Side-chain swaps in a minibinder against a DnaD domain-containing protein

The target was a DnaD domain-containing protein from Bacteroidota, possibly a single domain of it: MELFPPLSGFYQAIADDARIGSTHISIYMALLQQWNINGGKNPVEIERILIMKAAKINARHTYNKCINELHEFGYILYEPAPNGSINSRIFLNKCEM

The starting minibinder: MSPAEEAREDRYRKRYALNTAQIIKSAVDEGDYDTAEAALRIGRSFKDPRLQRLLEEYLRELF

Computed backbone of the complex, before any changes:
Amino acid sequence: MELFPPLSGFYQAIADDARIGSTHISIYMALLQQWNINGGKNPVEIERILIMKAAKINARHTYNKCINELHEFGYILYEPAPNGSINSRIFLNKCEM
Amino acid sequence: MSPAEEAREDRYRKRYALNTAQIIKSAVDEGDYDTAEAALRIGRSFKDPRLQRLLEEYLRELF
Repeated sequence: MELFPPLSGFYQAIADDARIGSTHISIYMALLQQWNINGGKNPVEIERILIMKAAKINARHTYNKCINELHEFGYILYEPAPNGSINSRIFLNKCEM
Repeated sequence: MSPAEEAREDRYRKRYALNTAQIIKSAVDEGDYDTAEAALRIGRSFKDPRLQRLLEEYLRELF
């Protein structure tokens, strides 16, 4: 029995993906917590500084690189805030494979 | 690119396209058409035409 399928799905998917490192995992876990707080609903509005704190990331460049890689590699859908006027949005798949 | 690398990239593309299509389908099933439109807009901005073709195929299958 899987108690939290998105977590299990993520770890299964990255098992053979050498591109994913500890920073990506930390960000994904922070995003998953926000998704859970949002009632398991998409999209989740996120604030960069809050996610960075939860993921233990000090450098904005490192955060930007890794969250964009999560998007490019297919682990999340990521819509960055245009011109910084609103929070960014992310989408998680409930049944990630 | 070697045959093994091509197969791995194809597997990644299929997973990405399916995950995207499932996000869209779930939003539609919940009646959240704004969310479905936003996810579709992101999917249509994918740069890889093979990924876009797979997305359209999965959407056709799910709907």

All structures were computed, and each change in binding reflects a prediction for that variant's interface, not a measurement.

The first mutant was R11N+Y12W. In the starting design, its parent, binder R11 formed a salt bridge with target D16, while binder Y12 hydrogen-bonded to the D16 backbone and lay against target R19. The pair was predicted to destabilize the complex. N11 found no lasting partner, W12 only grazed target E72, F73 and G74, and binder R15 lost its hydrogen bond to target Y75. Losing these polar links probably explained the setback, and the parent was kept.

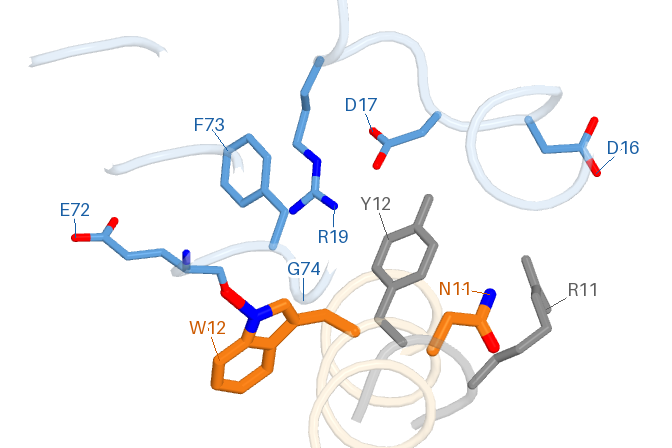
R11N+Y12W near target D16, R19 and E72 to G74, with old side chains gray, new ones orange and target residues blue. Here and below, any dashes link polar atoms that lie close in one sampled model; the description keeps to bonds found in a majority of the models.

R41Y replaced an arginine on the binder's second helix that paired with target E79 but also sat near the positive target R89. Predicted binding was about the same, so the parent stayed. The tyrosine made no consistent contact, and relief from charge repulsion may have offset the lost salt bridge.

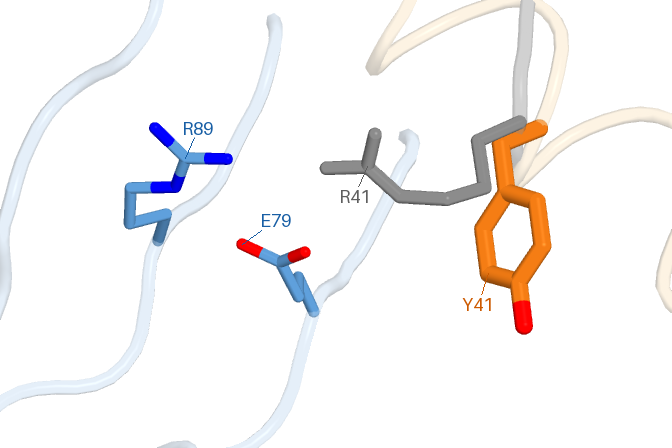
R41Y beside target E79 and R89.

Y16R+S26W changed the first helix. Binder Y16 had hydrogen-bonded to the backbone of target H71 and rested on G74 and L77, while binder S26 had no regular partner. This mutant came out far ahead in the prediction and became the parent. R16 hydrogen-bonded to the backbones of target H71 and E72, W26 lay against target W35 and K94, and binder N19 gained a hydrogen bond to the target G74 backbone. The broad indole plausibly covered surface that serine could not, though neither swap was tested alone.

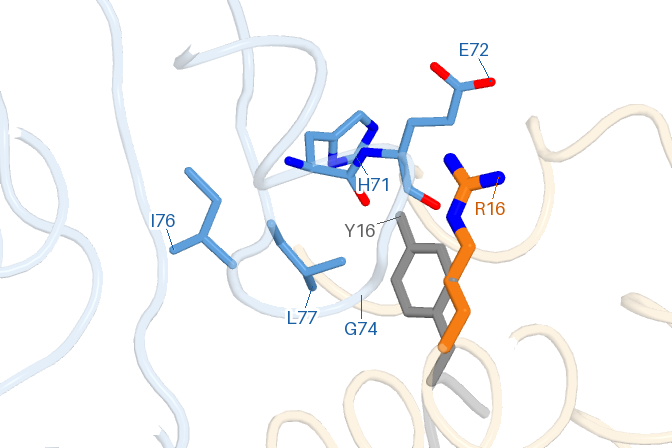
Y16R with target H71, E72, G74 and L77.

V28A+L54V shortened side chains on the first and third helices, neither in steady contact with the target. The mutant was predicted to bind better, and both swaps were carried forward. The new residues also stayed out of the interface, but binder F46 now met target H71. A small adjustment in the binder's own packing was a possible cause, which the contacts could not establish.

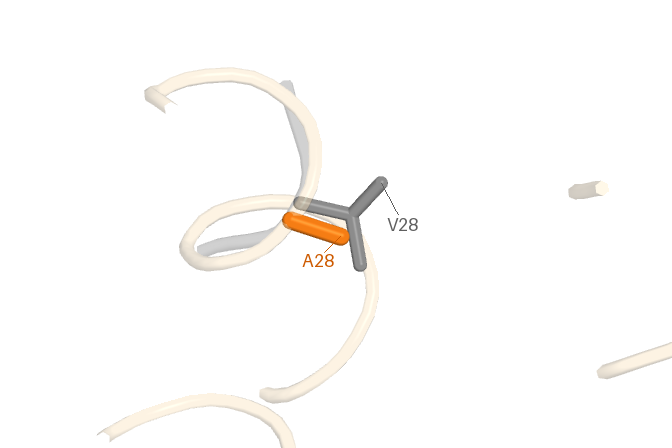
V28A, with no target residue near enough to draw.

I42V trimmed a second-helix isoleucine that sat on target L77 and F91. The swap was expected to hurt badly and was dropped. Valine reached target L77 and E79 but not F91, and binder R16 lost its hydrogen bond to the target H71 backbone. Isoleucine's extra carbon seemed necessary to span this hydrophobic patch.

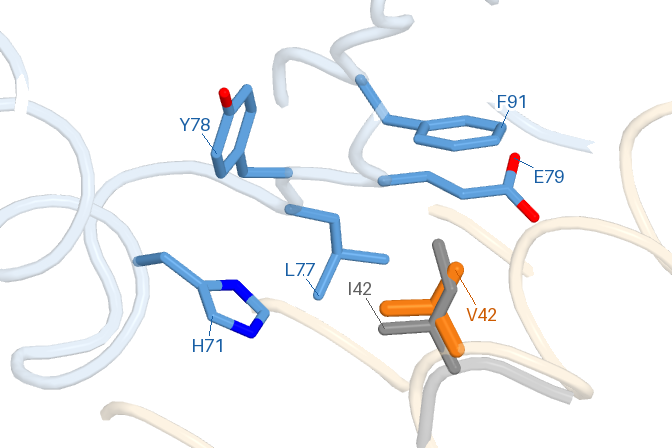
I42V among target L77, E79 and F91.

Y12L+N19A replaced the tyrosine lying against target R19 and a first-helix asparagine that hydrogen-bonded to target N93 and the G74 backbone. The prediction put it far behind the parent, which was retained. L12 only brushed target R19, and A19 had little contact with target G74, N93 or M97. Alanine has no side-chain amide to bridge those polar groups, a likely cost, although the leucine may have contributed.

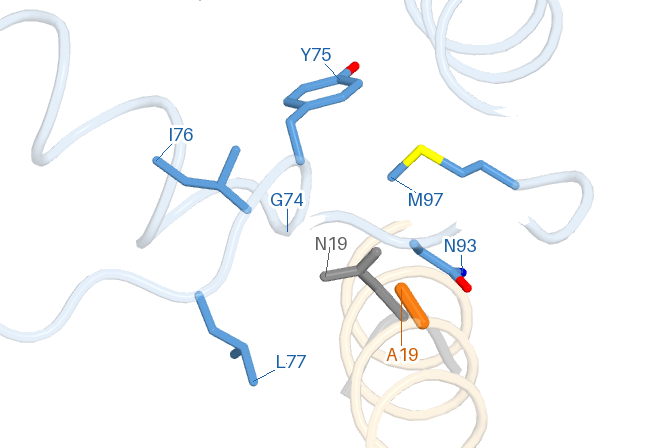
N19A near target G74, N93 and M97.

I23S put a small polar residue on the first helix where isoleucine had nestled among target L77, F91, L92 and N93. It was predicted to destabilize the complex greatly and was not kept. Serine scarcely reached target L77 and N93, binder N19 lost its bond to N93, and binder A38 lost contact with target F91. The isoleucine apparently both filled a hydrophobic site and steadied nearby contacts.

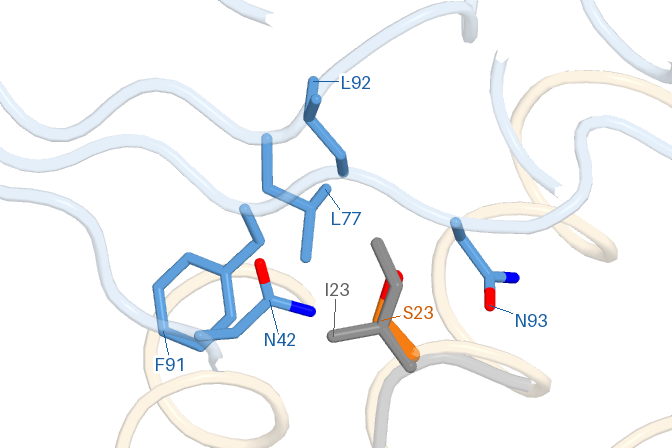
I23S facing target L77, F91, L92 and N93.

R15K+I23L changed the same isoleucine along with binder R15, which formed a salt bridge with target D17 and lay against Y75, close to the positive R19. The mutant was predicted to bind much worse and was set aside. L23 touched the same residues as isoleucine, while K15 made only a hydrogen bond to the target A13 backbone. The links from binder N19 to target N93 and from binder R41 to target E79 disappeared. Either the lost arginine contacts or leucine's different shape could have been responsible.

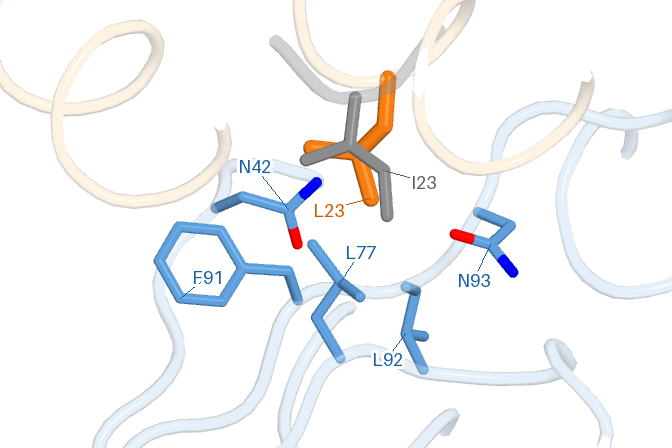
I23L among target L77, F91, L92 and N93.

R16H exchanged the binder arginine that hydrogen-bonded to the target H71 backbone and leaned on E72 and G74. The swap was predicted to stabilize the complex, and this mutant became the parent. Histidine settled against target F73 and G74, while binder Y12 and R15 gained hydrogen bonds to the backbones of target D16 and A13, respectively. The compact ring may have let this end of the helix seat better.

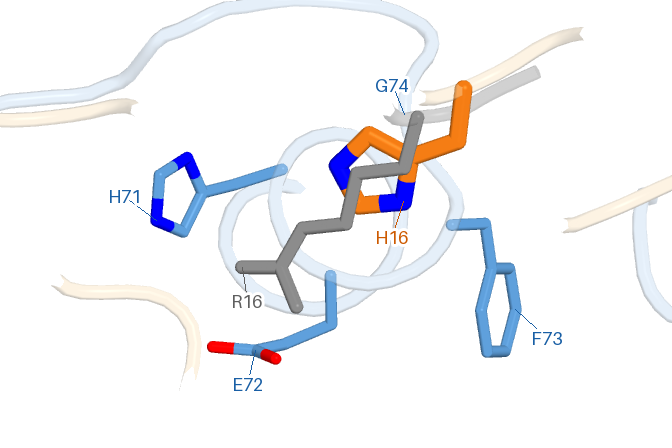
R16H beside target H71, E72, F73 and G74.

I23P placed proline at the binder position that contacted target L77, F91, L92 and N93. It came out far behind in the prediction and was discarded. Proline kept only target L77 and N93, binder T20 lost L77, and the hydrogen bonds of binder N19 were rearranged. Proline is short and lacks a backbone NH, so it probably underfilled the site and disturbed the helix.

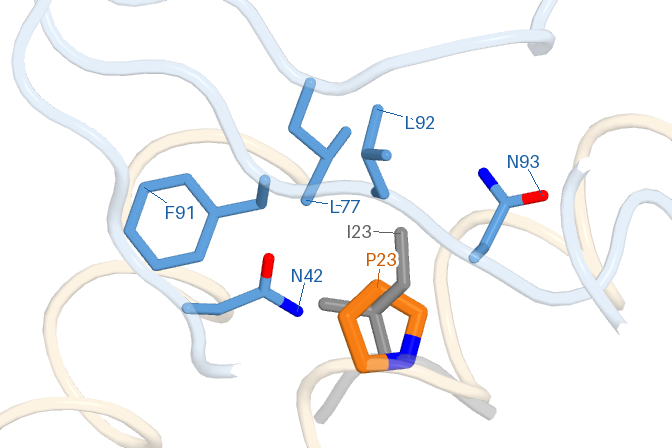
I23P with target L77, F91, L92 and N93.

F46N replaced a phenylalanine in a binder loop that rested on target H71, E72 and L77. The prediction hardly moved, and the parent stood. Asparagine made no persistent contact, suggesting that the ring added little overall despite touching the target.

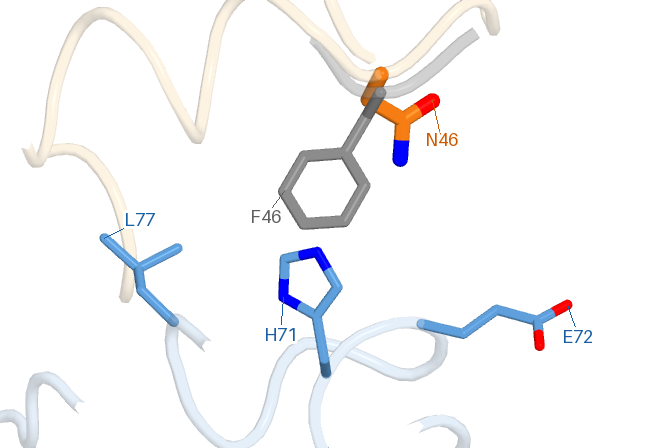
F46N near target H71, E72 and L77.

H16R+I23L restored arginine where binder H16 met target F73 and G74, and put leucine where binder I23 met target L77, F91, L92 and N93. Together they were expected to hurt considerably, and neither was kept. R16 bonded to the target H71 and E72 backbones, L23 missed target L92, and binder R15 lost its salt bridge with target D17. Arginine had already trailed histidine, so leucine's share of the loss was uncertain.

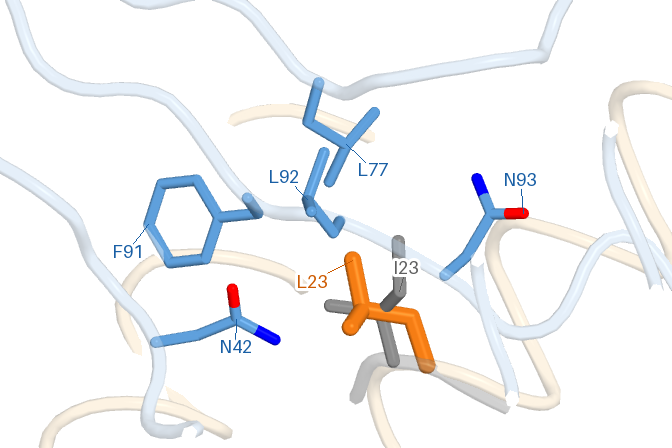
I23L against target L77, F91, L92 and N93.

Y12Q+R15M altered a polar cluster. Binder Y12 bonded to the target D16 backbone and touched D17 and R19. Binder R15 formed salt bridges with target D16 and D17 and hydrogen bonds with Y75 and the A13 backbone. The mutant came out level in the prediction, leaving the parent in place. Q12 made only glancing contacts, and M15 lay on target Y75 and M97. Nonpolar packing and less repulsion from target R19 may have compensated, or the polar bonds may have been worth little in competition with water.

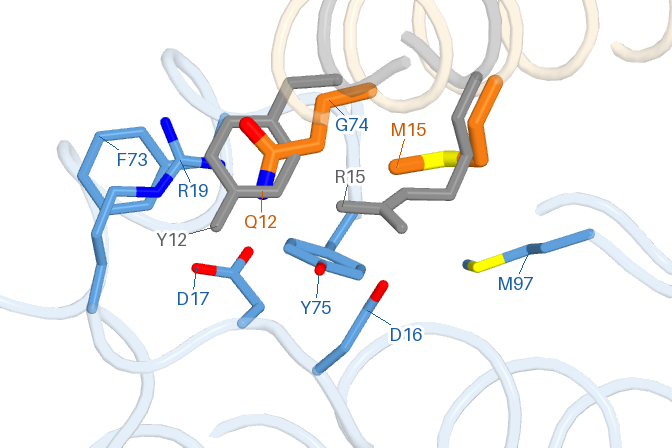
Y12Q+R15M with target D16, D17, R19, Y75 and M97.

H16M put a flexible chain in place of the binder ring lying on target F73 and G74. It was predicted to bind much worse, so histidine stayed. Methionine touched those residues and target E72, but binder R15 lost its salt bridge with target D16 and its bond to the A13 backbone. The methionine's own contacts did not explain the drop, which may have come from how the neighboring residues sat.

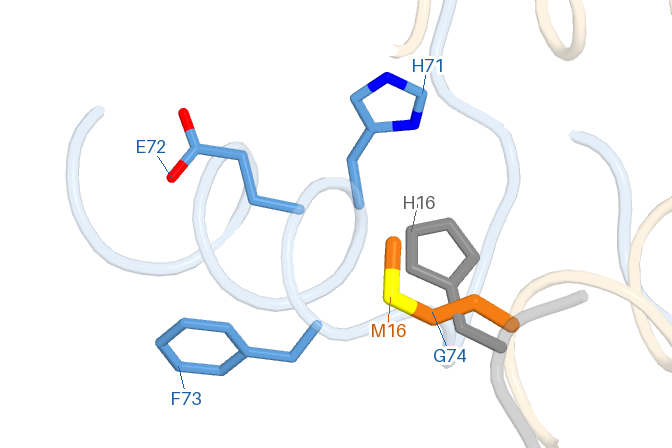
H16M next to target E72, F73 and G74.

I23L+F46Y changed the isoleucine lying on target L77, F91, L92 and N93 and the loop phenylalanine on target H71, E72 and L77. The pair was predicted to destabilize the complex strongly and was dropped. Both new residues kept those partners, and Y46 added hydrogen bonds to target H71. Binder W26 came off target W35, while binder E30 gained a salt bridge with target K94. Leucine branches farther from the backbone than isoleucine and might have shifted the helix, but this mutant alone could not separate the swaps.

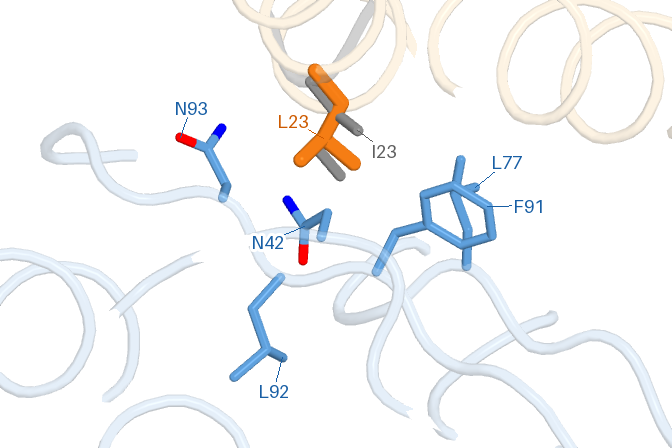
I23L beside target N42, L77, F91, L92 and N93.

H16F+I23L combined the same leucine swap with phenylalanine in place of the histidine on target F73 and G74. The mutant fell far behind in the prediction and was not pursued. Neither new residue could be placed reliably, so there were no contacts from which to infer a cause.

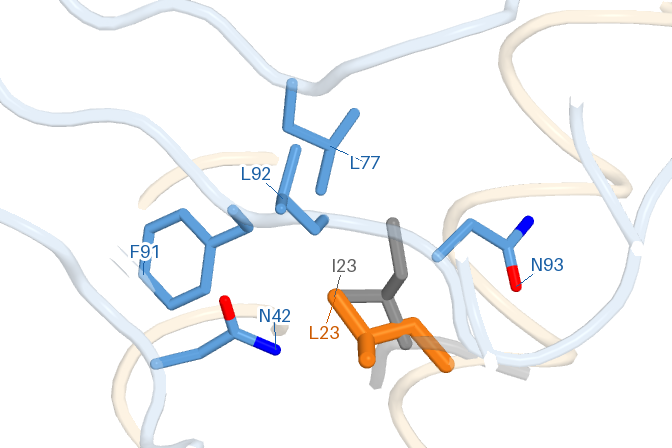
I23L shown with target L77, F91 and N93.

N19L+W26S replaced the asparagine bonded to target N93 and the G74 backbone, and the tryptophan resting on target W35 and K94. Binding was predicted to be far worse, and the parent was retained. L19 lay against target Y75, I76, L77 and N93 without those hydrogen bonds, S26 touched only target K94, and binder H16 lost target F73. The missing amide, the missing ring or both could have accounted for the result.

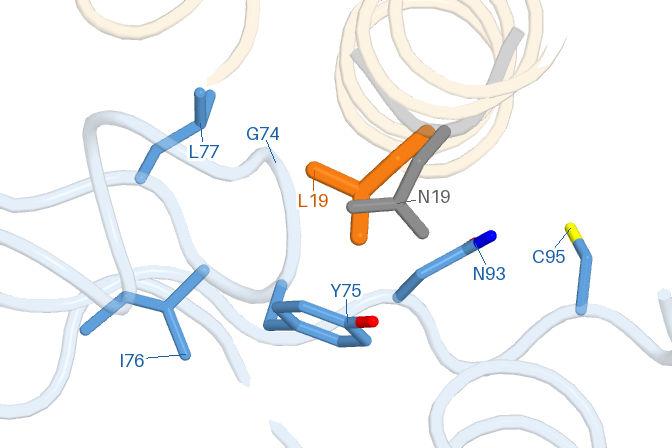
N19L among target G74, Y75, I76, L77 and N93.

F46Y was tried alone, at the loop position touching target H71, E72 and L77. It was expected neither to help nor to hurt and was not adopted. Tyrosine hydrogen-bonded to the side chain and backbone of target H71 but no longer touched E72, perhaps an even trade. This pointed to I23L as the source of the large loss in I23L+F46Y.

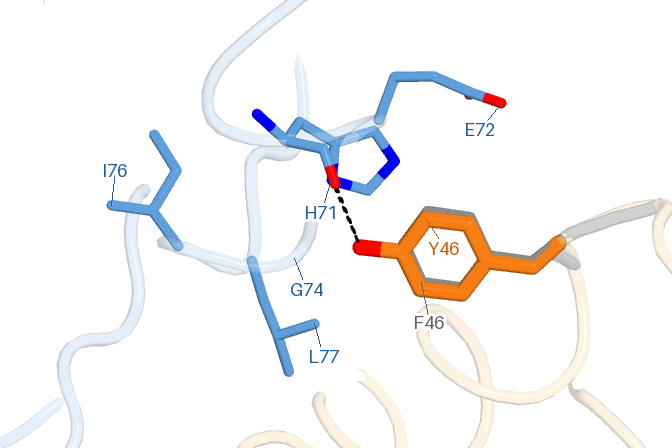
F46Y beside target H71, E72 and L77.

R15K+F46Y paired that loop swap with lysine in place of the arginine that engaged target A13, D16, D17 and Y75. The prediction was essentially unchanged, and the parent remained. K15 kept the salt bridge with target D16 and the bond to the A13 backbone, and Y46 again bonded to target H71. Lysine seemed adequate here, which also cast suspicion on leucine in R15K+I23L, although that mutant had an earlier parent.

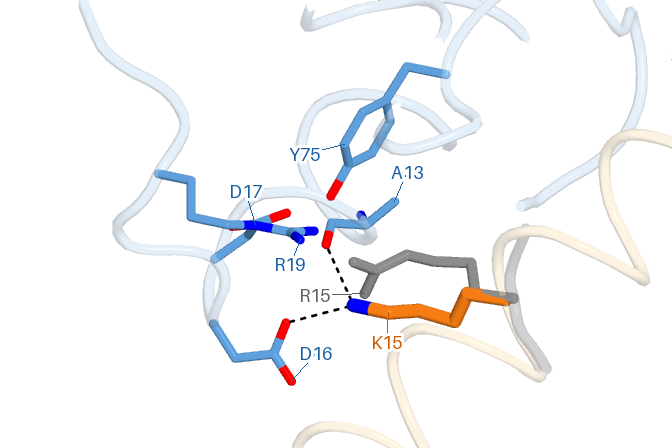
R15K near target A13, D16, D17 and Y75.

The best design overall was Y16H+S26W+V28A+L54V. It had a confidently modelled interface and was predicted to bind far better than the start.

Its sequence: MSPAEEAREDRYRKRHALNTAQIIKWAADEGDYDTAEAALRIGRSFKDPRLQRVLEEYLRELF

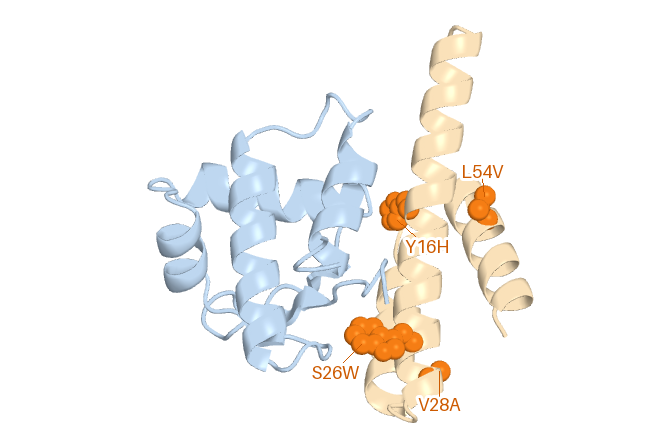
The final complex, with the target pale blue, the binder pale orange and side chains that differ from the start as orange spheres.

The predictions favored a binder that covered target L77 and F91 with closely fitting hydrophobic side chains, above all isoleucine at binder positions 23 and 42, flanked by T20, T35, A38 and A39. Serine or proline at 23 and valine at 42 were swaps to avoid, and every mutant with leucine at 23 fell far behind. At binder position 16, histidine against target F73 and G74 was preferred to arginine or methionine.

The favored design also had asparagine at 19 to bridge target G74 and N93, tryptophan at 26 to cover target W35 and K94, and the smaller binder residues A28 and V54 outside the interface, though these were tested only in pairs. Binder positions 12, 15, 41 and 46 each accepted some swaps with little predicted effect, and extra hydrogen bonds from the loop brought no gain. Side-chain shape over the target's hydrophobic patch appeared to matter more than the salt bridges around it.